Target, a thiol-disulfide isomerase or thioredoxin from Nonomuraea: MPATLKFSARTLDGAAFQGASLAGRPVAFWFWAPWCPKCLSEAPAVKTAAGTYREVAFVGVAGLDTEAAMKEFVQRTGTGHLVHLSDAKGAVWTKLGISQQSTFVFMKPDGSIKKAAGPLSQDKLDAHLRELLGR

Starting nanobody: EVQLQESGGGLVQAGGSLRLSCAASGRTSSIGLMGWFRQAPGKEREFVAEILWDGGITYYADSVKGRFTISRDNAKNTVYLQMNSLKPEDTAVYYCAAAREDDPPKRYWGQGTQVTVSS

Computed backbone of the complex, before any changes:
């Protein structure tokens, strides 16, 4: 199990979440903040991609604001189908080495990662997801 | 640095209207988002409305939908909040807020303008 998955968090819905549950799966992490122009602009592409690439575990990691603001962002952008982690203290951000909002981490089943700075257009996000899946 | 200056607050009777303005100055070339928050006495600051600078997509709090309209004038680096059908519960200090696309994640805030709605 990759060390980067050795974390515990809670979802915005209040459920416990263990990073270890992602081990062995293709994962797309989306690090976002509620008051973030790049995050708001890329949210439609993320929503579409999560519906298209169902074999990928999409995990939003919300930070840099209150949980109330994070929930409002999810409602406004219509991204409630994704798992979103509440990371106001930044523990998951720190664990994956992320210091800026609008950042993606693509993790292969073997645990290897590739980081990409956003905002990502639908085309750029699709390209990263195909690479993640070997397509 | 971004500086924000609100104007247009005041006292109005319920059912009335006000228009708030917020002009941005300083390092404005990469503003990506502007919006409005409000804070009533004894409450936390709450989201009211926001507009993406590119594309003009707007979002509103449910409590103001249909009554408030956010708009922008990109040439003046100014956003407006048209507040119609005002209610006593709209009484608050209204704060303009901005975010730049190329900055670390933080909000720039104005000084606030008082809106008071009498019954």
């Amino acid at each position: 199990m990759p060390a980067t998955l050795k974390f515990s968090a809670r979802t915005l819905d209040g459920a416990a979440f263990q990073g270890a549950s992602l081990a062995g799966r293709p994962v797309a992490f989306w690090f976002w903040a509620p008051w973030c122009p790049k995050c708001l602009s890329e949210a439609p592409a993320v929503k579409t991609a999560a519906g298209t690439y169902r074999e990928v575990a999409f995990v939003g990691v919300a930070g840099l604001d209150t949980e109330a603001a994070m929930k409002e962002f999810v409602q406004r952008t219509g991204t409630g189908h994704l798992v979103h982690l509440s990371d106001a203290k930044g523990a998951v951000w720190t664990k994956l080495g992320i210091s800026q909002q609008s950042t993606f981490v693509f993790m292969k089943p073997d645990g290897s990662i590739k980081k990409a700075a956003g905002p990502l257009s639908q085309d750029k996000l699709d390209a990263h997801l195909r690479e993640l899946l070997g397509r | 640095e971004v500086q924000l200056q609100e104007s247009g607050g005041g006292l109005v009777q319920a059912g009335g209207s006000l228009r708030l303005s917020c002009a941005a100055s300083g390092r404005t070339s990469s503003i990506g988002l502007m919006g409005w928050f409000r804070q009533a006495p004894g409450k936390e600051r709450e989201f009211v409305a926001e507009i993406l600078w590119d594309g003009g997509i707007t979002y509103y709090a449910d409590s103001v939908k249909g009554r408030f309209t956010i708009s922008r004038d990109n040439a003046k680096n100014t956003v407006y909040l048209q507040m119609n059908s005002l209610k006593p519960e709209d009484t608050a200090v209204y704060y303009c807020a901005a975010a730049r696309e190329d900055d670390p994640p933080k909000r720039y805030w104005g000084q606030g303008t008082q809106v008071t709605v009498s019954s």

The site combines the target's loop residues Trp35, Leu64, Asp65 and Gln101 with its helical residues Pro37, Leu40 and Arg76. The binder meets them with all three of its binding loops (CDR1, CDR2 and CDR3) and part of its framework. Numbering runs sequentially along each chain, not by an antibody scheme. Every structure and every verdict on binding comes from a computed prediction of the interface, not from measurement.

## Trial 1: Leu33Phe

What happens when Leu33Phe puts an aromatic ring in CDR1, where leucine rests against the target's Trp35, Pro37 and Leu40?

By the model, the variant is less likely to bind, and the starting sequence remains the working design. No reliable placement emerges, but the rigid ring may be too bulky for the space among those residues.

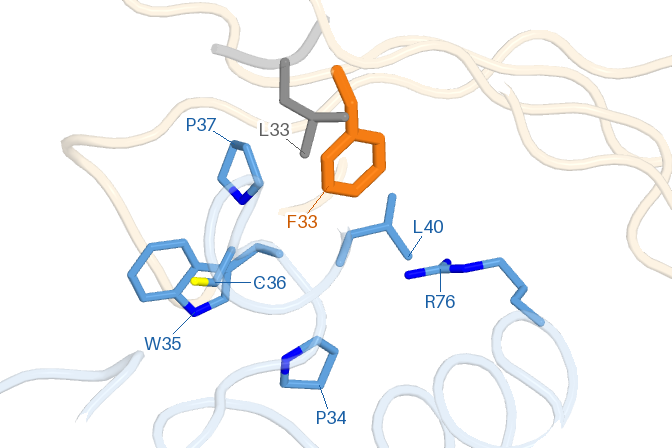
Leu33Phe, with the old side chain gray, the new one orange, and target residues including Trp35, Pro37 and Leu40 blue. Each close-up shows one of several predicted models, with close polar atoms joined by dashes; only those that persist from model to model count as bonds in the text.

## Trial 2: Pro105Ser

Pro105 in CDR3 lies against the target's Leu64 and Gln101. How does Pro105Ser fare?

Predicted binding becomes less likely, so proline stays. The model cannot settle on a complex. Serine plausibly gives up both a nonpolar contact and the stiffness that proline lends the loop.

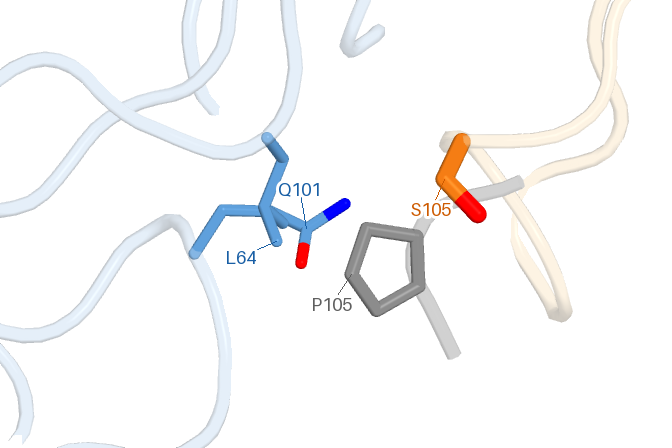
Pro105Ser beside the target's Leu64 and Gln101.

## Trial 3: Ala99Glu and Arg107Lys

In CDR3, Ala99 touches the target's Trp35 and Pro37, while Arg107 touches Trp35 and forms a salt bridge with the target's Asp65. What comes of pairing Ala99Glu with Arg107Lys?

The model rates the pair less likely to bind, and it is dropped. The binding geometry is uncertain. Pushing a charged glutamate against nonpolar rings could be costly, though this trial cannot separate the two substitutions.

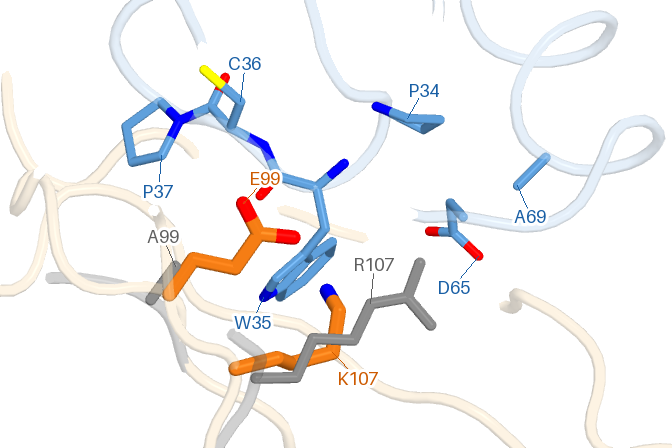
Ala99Glu and Arg107Lys, laid onto the earlier design's pose, near the target's Trp35, Pro37 and Asp65.

## Trial 4: Gly35Leu and Tyr59Phe

The binder's Gly35 only grazes the target's Trp35, and Tyr59 in CDR2 leans on the target's Leu40 and Arg76. What do Gly35Leu and Tyr59Phe do together?

They make binding less likely in the model, and neither is kept. With no dependable structure, the cause stays open: leucine may crowd the target's tryptophan, or the tyrosine hydroxyl may be missed.

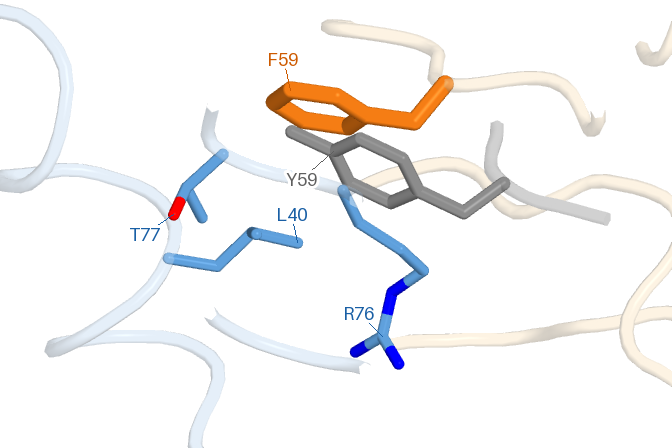
Tyr59Phe with the target's Leu40, Arg76 and Thr77.

## Trial 5: Tyr59Met

What if Tyr59Met replaces the ring lying against the target's Leu40 and Arg76 with a flexible chain?

This variant is predicted to be less likely to bind, so tyrosine remains. Its contacts cannot be read with confidence, but methionine lacks both the flat face and the hydroxyl of tyrosine, and either could matter.

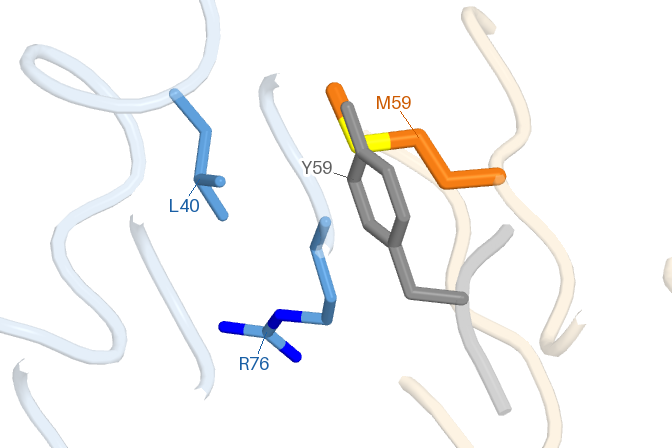
Tyr59Met next to the target's Leu40 and Arg76.

## Trial 6: Leu33Arg

How does the design respond when Leu33Arg brings a positive charge to the spot touching the target's Trp35, Pro37 and Leu40?

Its modelled chance of binding falls, and leucine is retained. No trustworthy arrangement is found. This nonpolar patch probably offers little to compensate a charged group for leaving water.

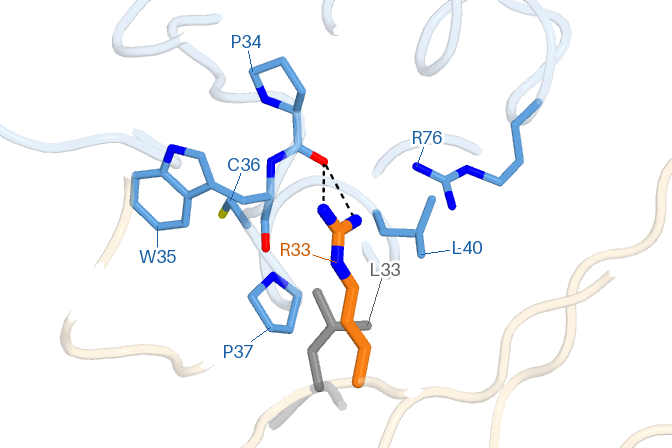
Leu33Arg among the target's Trp35, Pro37, Leu40 and Arg76.

## Trial 7: Ala99Asn

The binder's Ala99 sets its methyl group against the target's Trp35 and Pro37. What does Ala99Asn change?

The model finds binding less likely, so alanine stays. The complex is poorly defined, but the result fits a tight, nonpolar space that would suit neither asparagine nor the glutamate tried earlier.

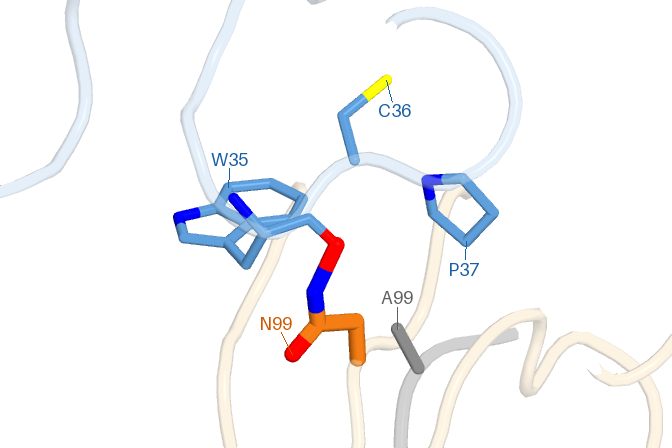
Ala99Asn beside the target's Trp35, Cys36 and Pro37.

## Trial 8: Asp54Gly and Pro104Ser

Neither Asp54 in CDR2 nor Pro104 in CDR3 keeps a consistent contact with the target. What follows from Asp54Gly and Pro104Ser?

By the model, the variant is far more likely to bind, and it becomes the working design. Ser104 hydrogen-bonds to the backbone of the target's Trp35 and, through both backbone and side chain, to the target's Gln101. The neighboring Pro105 loses its own contact with Gln101, and Gly54 has no regular partner. The new hydrogen bonds are the likeliest explanation, although a contribution from Asp54Gly cannot be excluded.

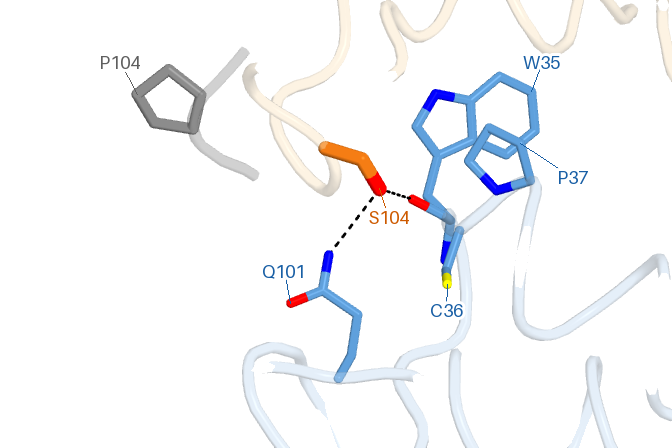
Pro104Ser, with the old binder laid onto the new pose, near the target's Trp35 and Gln101.

## Trial 9: Leu33Tyr and Tyr59Trp

The binder's Leu33 touches the target's Trp35, Pro37 and Leu40. Its Tyr59 now meets the target's Leu40, Arg76 and Thr77 and hydrogen-bonds to the Leu40 backbone. How do Leu33Tyr and Tyr59Trp fare together?

Binding becomes far less likely in the prediction, and both are discarded. Tyr33 keeps leucine's partners, while Trp59 touches the target's Leu40 and Pro44 and lacks the hydrogen bond. The binder's Phe37, Glu50 and Leu52 lose their packing against the target's Trp35, Arg76 and Pro37, respectively, and its Arg107 comes near the like-charged Arg76. One or both larger rings appear to push the interface out of register.

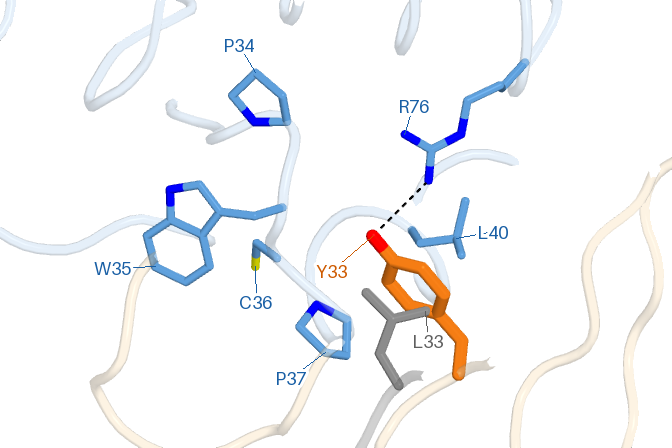
Leu33Tyr against the target's Trp35, Pro37 and Leu40.

## Trial 10: Gly32Met

Gly32 in CDR1 just brushes the target's Pro37. What happens when Gly32Met gives it a side chain?

The model judges the variant less likely to bind, so it is set aside. Met32 rests on Pro37, while the binder's Glu101 loses its contact with that proline. Methionine seems to trade one contact for another, which does not by itself explain the decline.

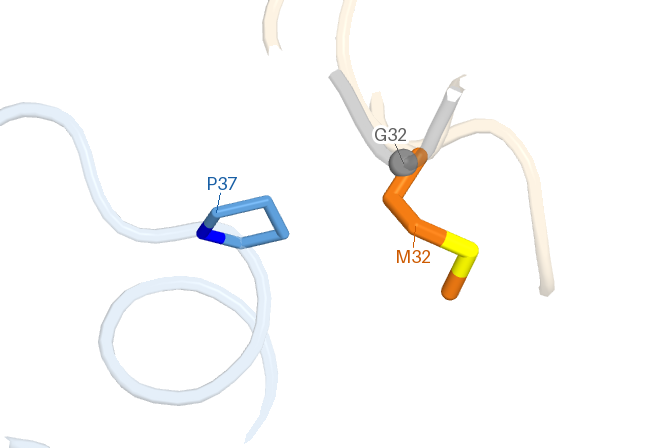
Gly32Met beside the target's Pro37.

## Trial 11: Gly32Lys

What does Gly32Lys do at the same position, where glycine scarcely reaches the target's Pro37?

It makes binding more likely, by the model, and joins the working design. Like methionine, Lys32 takes over the Pro37 contact from the binder's Glu101. The framework's Phe47 gains packing and a backbone hydrogen bond with the target's Glu72, while the binder's Ser104 loses its side-chain bond to the target's Gln101. Since methionine also reaches Pro37, that contact cannot be the whole reason. A charged tip may suit the surroundings better, though no salt bridge to it appears.

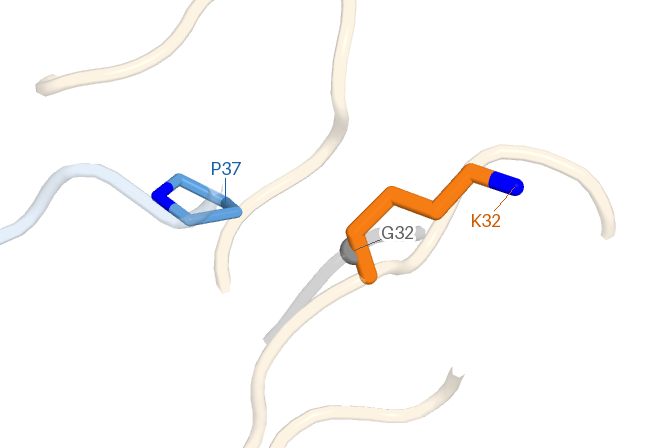
Gly32Lys beside the target's Pro37.

## Trial 12: Ile57Lys

Ile57 in CDR2 makes only glancing contact with the target's Ser41. What is the effect of Ile57Lys?

The predicted likelihood of binding drops sharply, and isoleucine is kept. The model offers no firm placement, and so faint an original contact does not explain the loss. Isoleucine may help support the shape of CDR2.

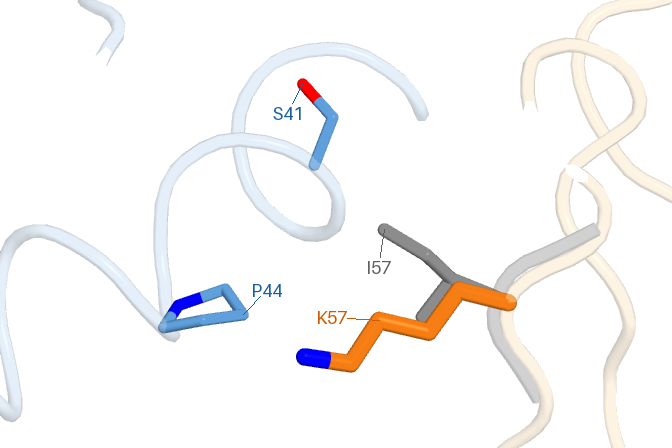
Ile57Lys, laid onto the earlier design's pose, near the target's Ser41 and Pro44.

## Trial 13: Ser104Ala

The binder's Ser104 hydrogen-bonds to the backbone of the target's Trp35 and uses its own backbone to bond with the target's Gln101. What if Ser104Ala removes the hydroxyl?

The result is far less likely to bind in the model, so serine stays. Ala104 touches the target's Cys36 but makes neither bond. The binder's Phe47 and Pro105 lose packing against the target's Glu72 and Trp35, respectively, and a new salt bridge from its Asp102 to the target's Lys38 does not compensate. This single substitution suggests that the hydroxyl anchors CDR3.

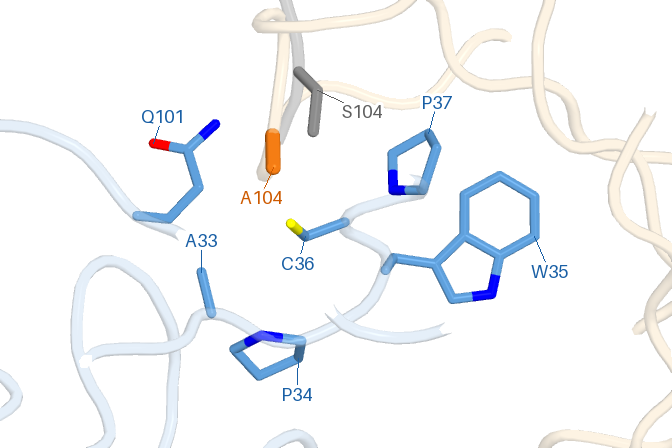
Ser104Ala with the target's Trp35, Cys36 and Gln101.

## Trial 14: Arg107Gly

The binder's Arg107 lies along the target's Trp35 and pairs with its Asp65. How does Arg107Gly turn out?

By the model, binding is far less likely, and the substitution is rejected. No convincing complex forms. Glycine can supply neither the packing nor the charge, and it may also loosen the loop.

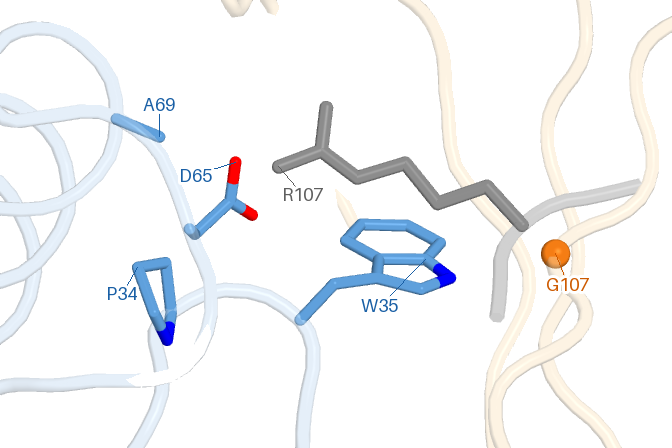
Arg107Gly, laid onto the earlier design's pose, near the target's Trp35 and Asp65.

## Trial 15: Arg107Lys

What happens when Arg107Lys alone replaces the arginine that contacts the target's Trp35 and Asp65?

The variant is more likely to bind, according to the model, and becomes the working design. Lys107 preserves both the packing and the salt bridge, and the binder's Ser104 regains its side-chain bond to the target's Gln101. The smaller charged group may let CDR3 settle more comfortably. This also points to Ala99Glu as the problem in trial 3, although the surrounding sequence has since changed.

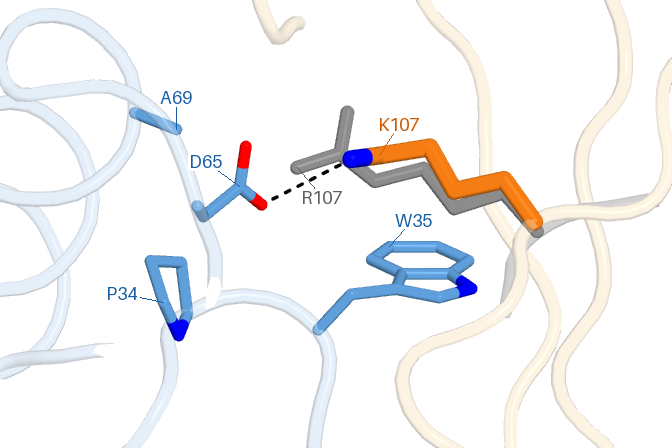
Arg107Lys next to the target's Trp35 and Asp65.

## Trial 16: Leu33Ile

The binder's Leu33 still meets the target's Trp35, Pro37 and Leu40. What comes of Leu33Ile, which keeps the size but moves the branch point?

The model makes this variant far less likely to bind, and leucine remains. Ile33 touches Trp35 and Pro37 but misses Leu40. The binder's Ala98 and Ser104 lose their hydrogen bonds with the target's Trp35, though its Glu50 gains one, and its Ala99 parts from Pro37. Together with the other substitutions here, this suggests that shape matters as well as nonpolar character.

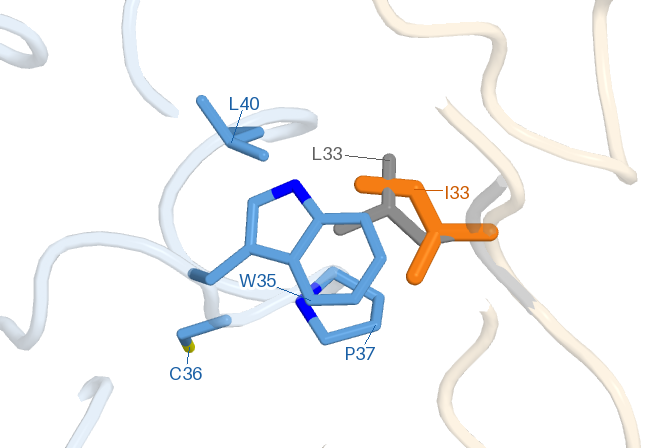
Leu33Ile among the target's Trp35, Pro37 and Leu40.

## What does this target want from a binder?

The best design overall carries Gly32Lys, Asp54Gly, Pro104Ser and Arg107Lys. It has a confidently predicted interface and is, by the model, far more likely to bind than the starting nanobody.

Final sequence: EVQLQESGGGLVQAGGSLRLSCAASGRTSSIKLMGWFRQAPGKEREFVAEILWGGGITYYADSVKGRFTISRDNAKNTVYLQMNSLKPEDTAVYYCAAAREDDSPKKYWGQGTQVTVSS

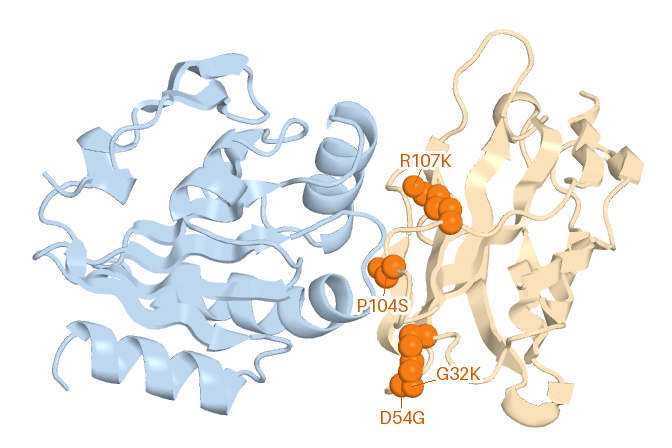
The whole final complex, with the target pale blue, the binder pale orange, and side chains that differ from the start as orange spheres.

The predictions favor a close, largely nonpolar fit around the target's Trp35, Pro37 and Leu40. The binder provides it with leucine at 33 and a small alanine at 99, supported by Phe37, Leu52, Ala97 and Pro105.

Around that core, they favor well-placed polar groups on the binder. Serine at 104 bonds to the target's Trp35 backbone and Gln101, and tyrosine at 59 bonds to its Leu40 backbone. Glutamate at 50 pairs with the target's Arg76, and a positive residue at 107, preferably lysine, pairs with its Asp65. Lysine is preferred to glycine or methionine at 32, and the framework's Phe47 and Asp62 extend the interface to the target's Glu72 and Gln75.

In the binder, the predictions disfavor aromatic, charged or differently branched residues at 33, larger polar ones at 99, and lysine at 57. They also argue against giving up Tyr59, Pro105, the hydroxyl at 104 or the long, charged side chain at 107.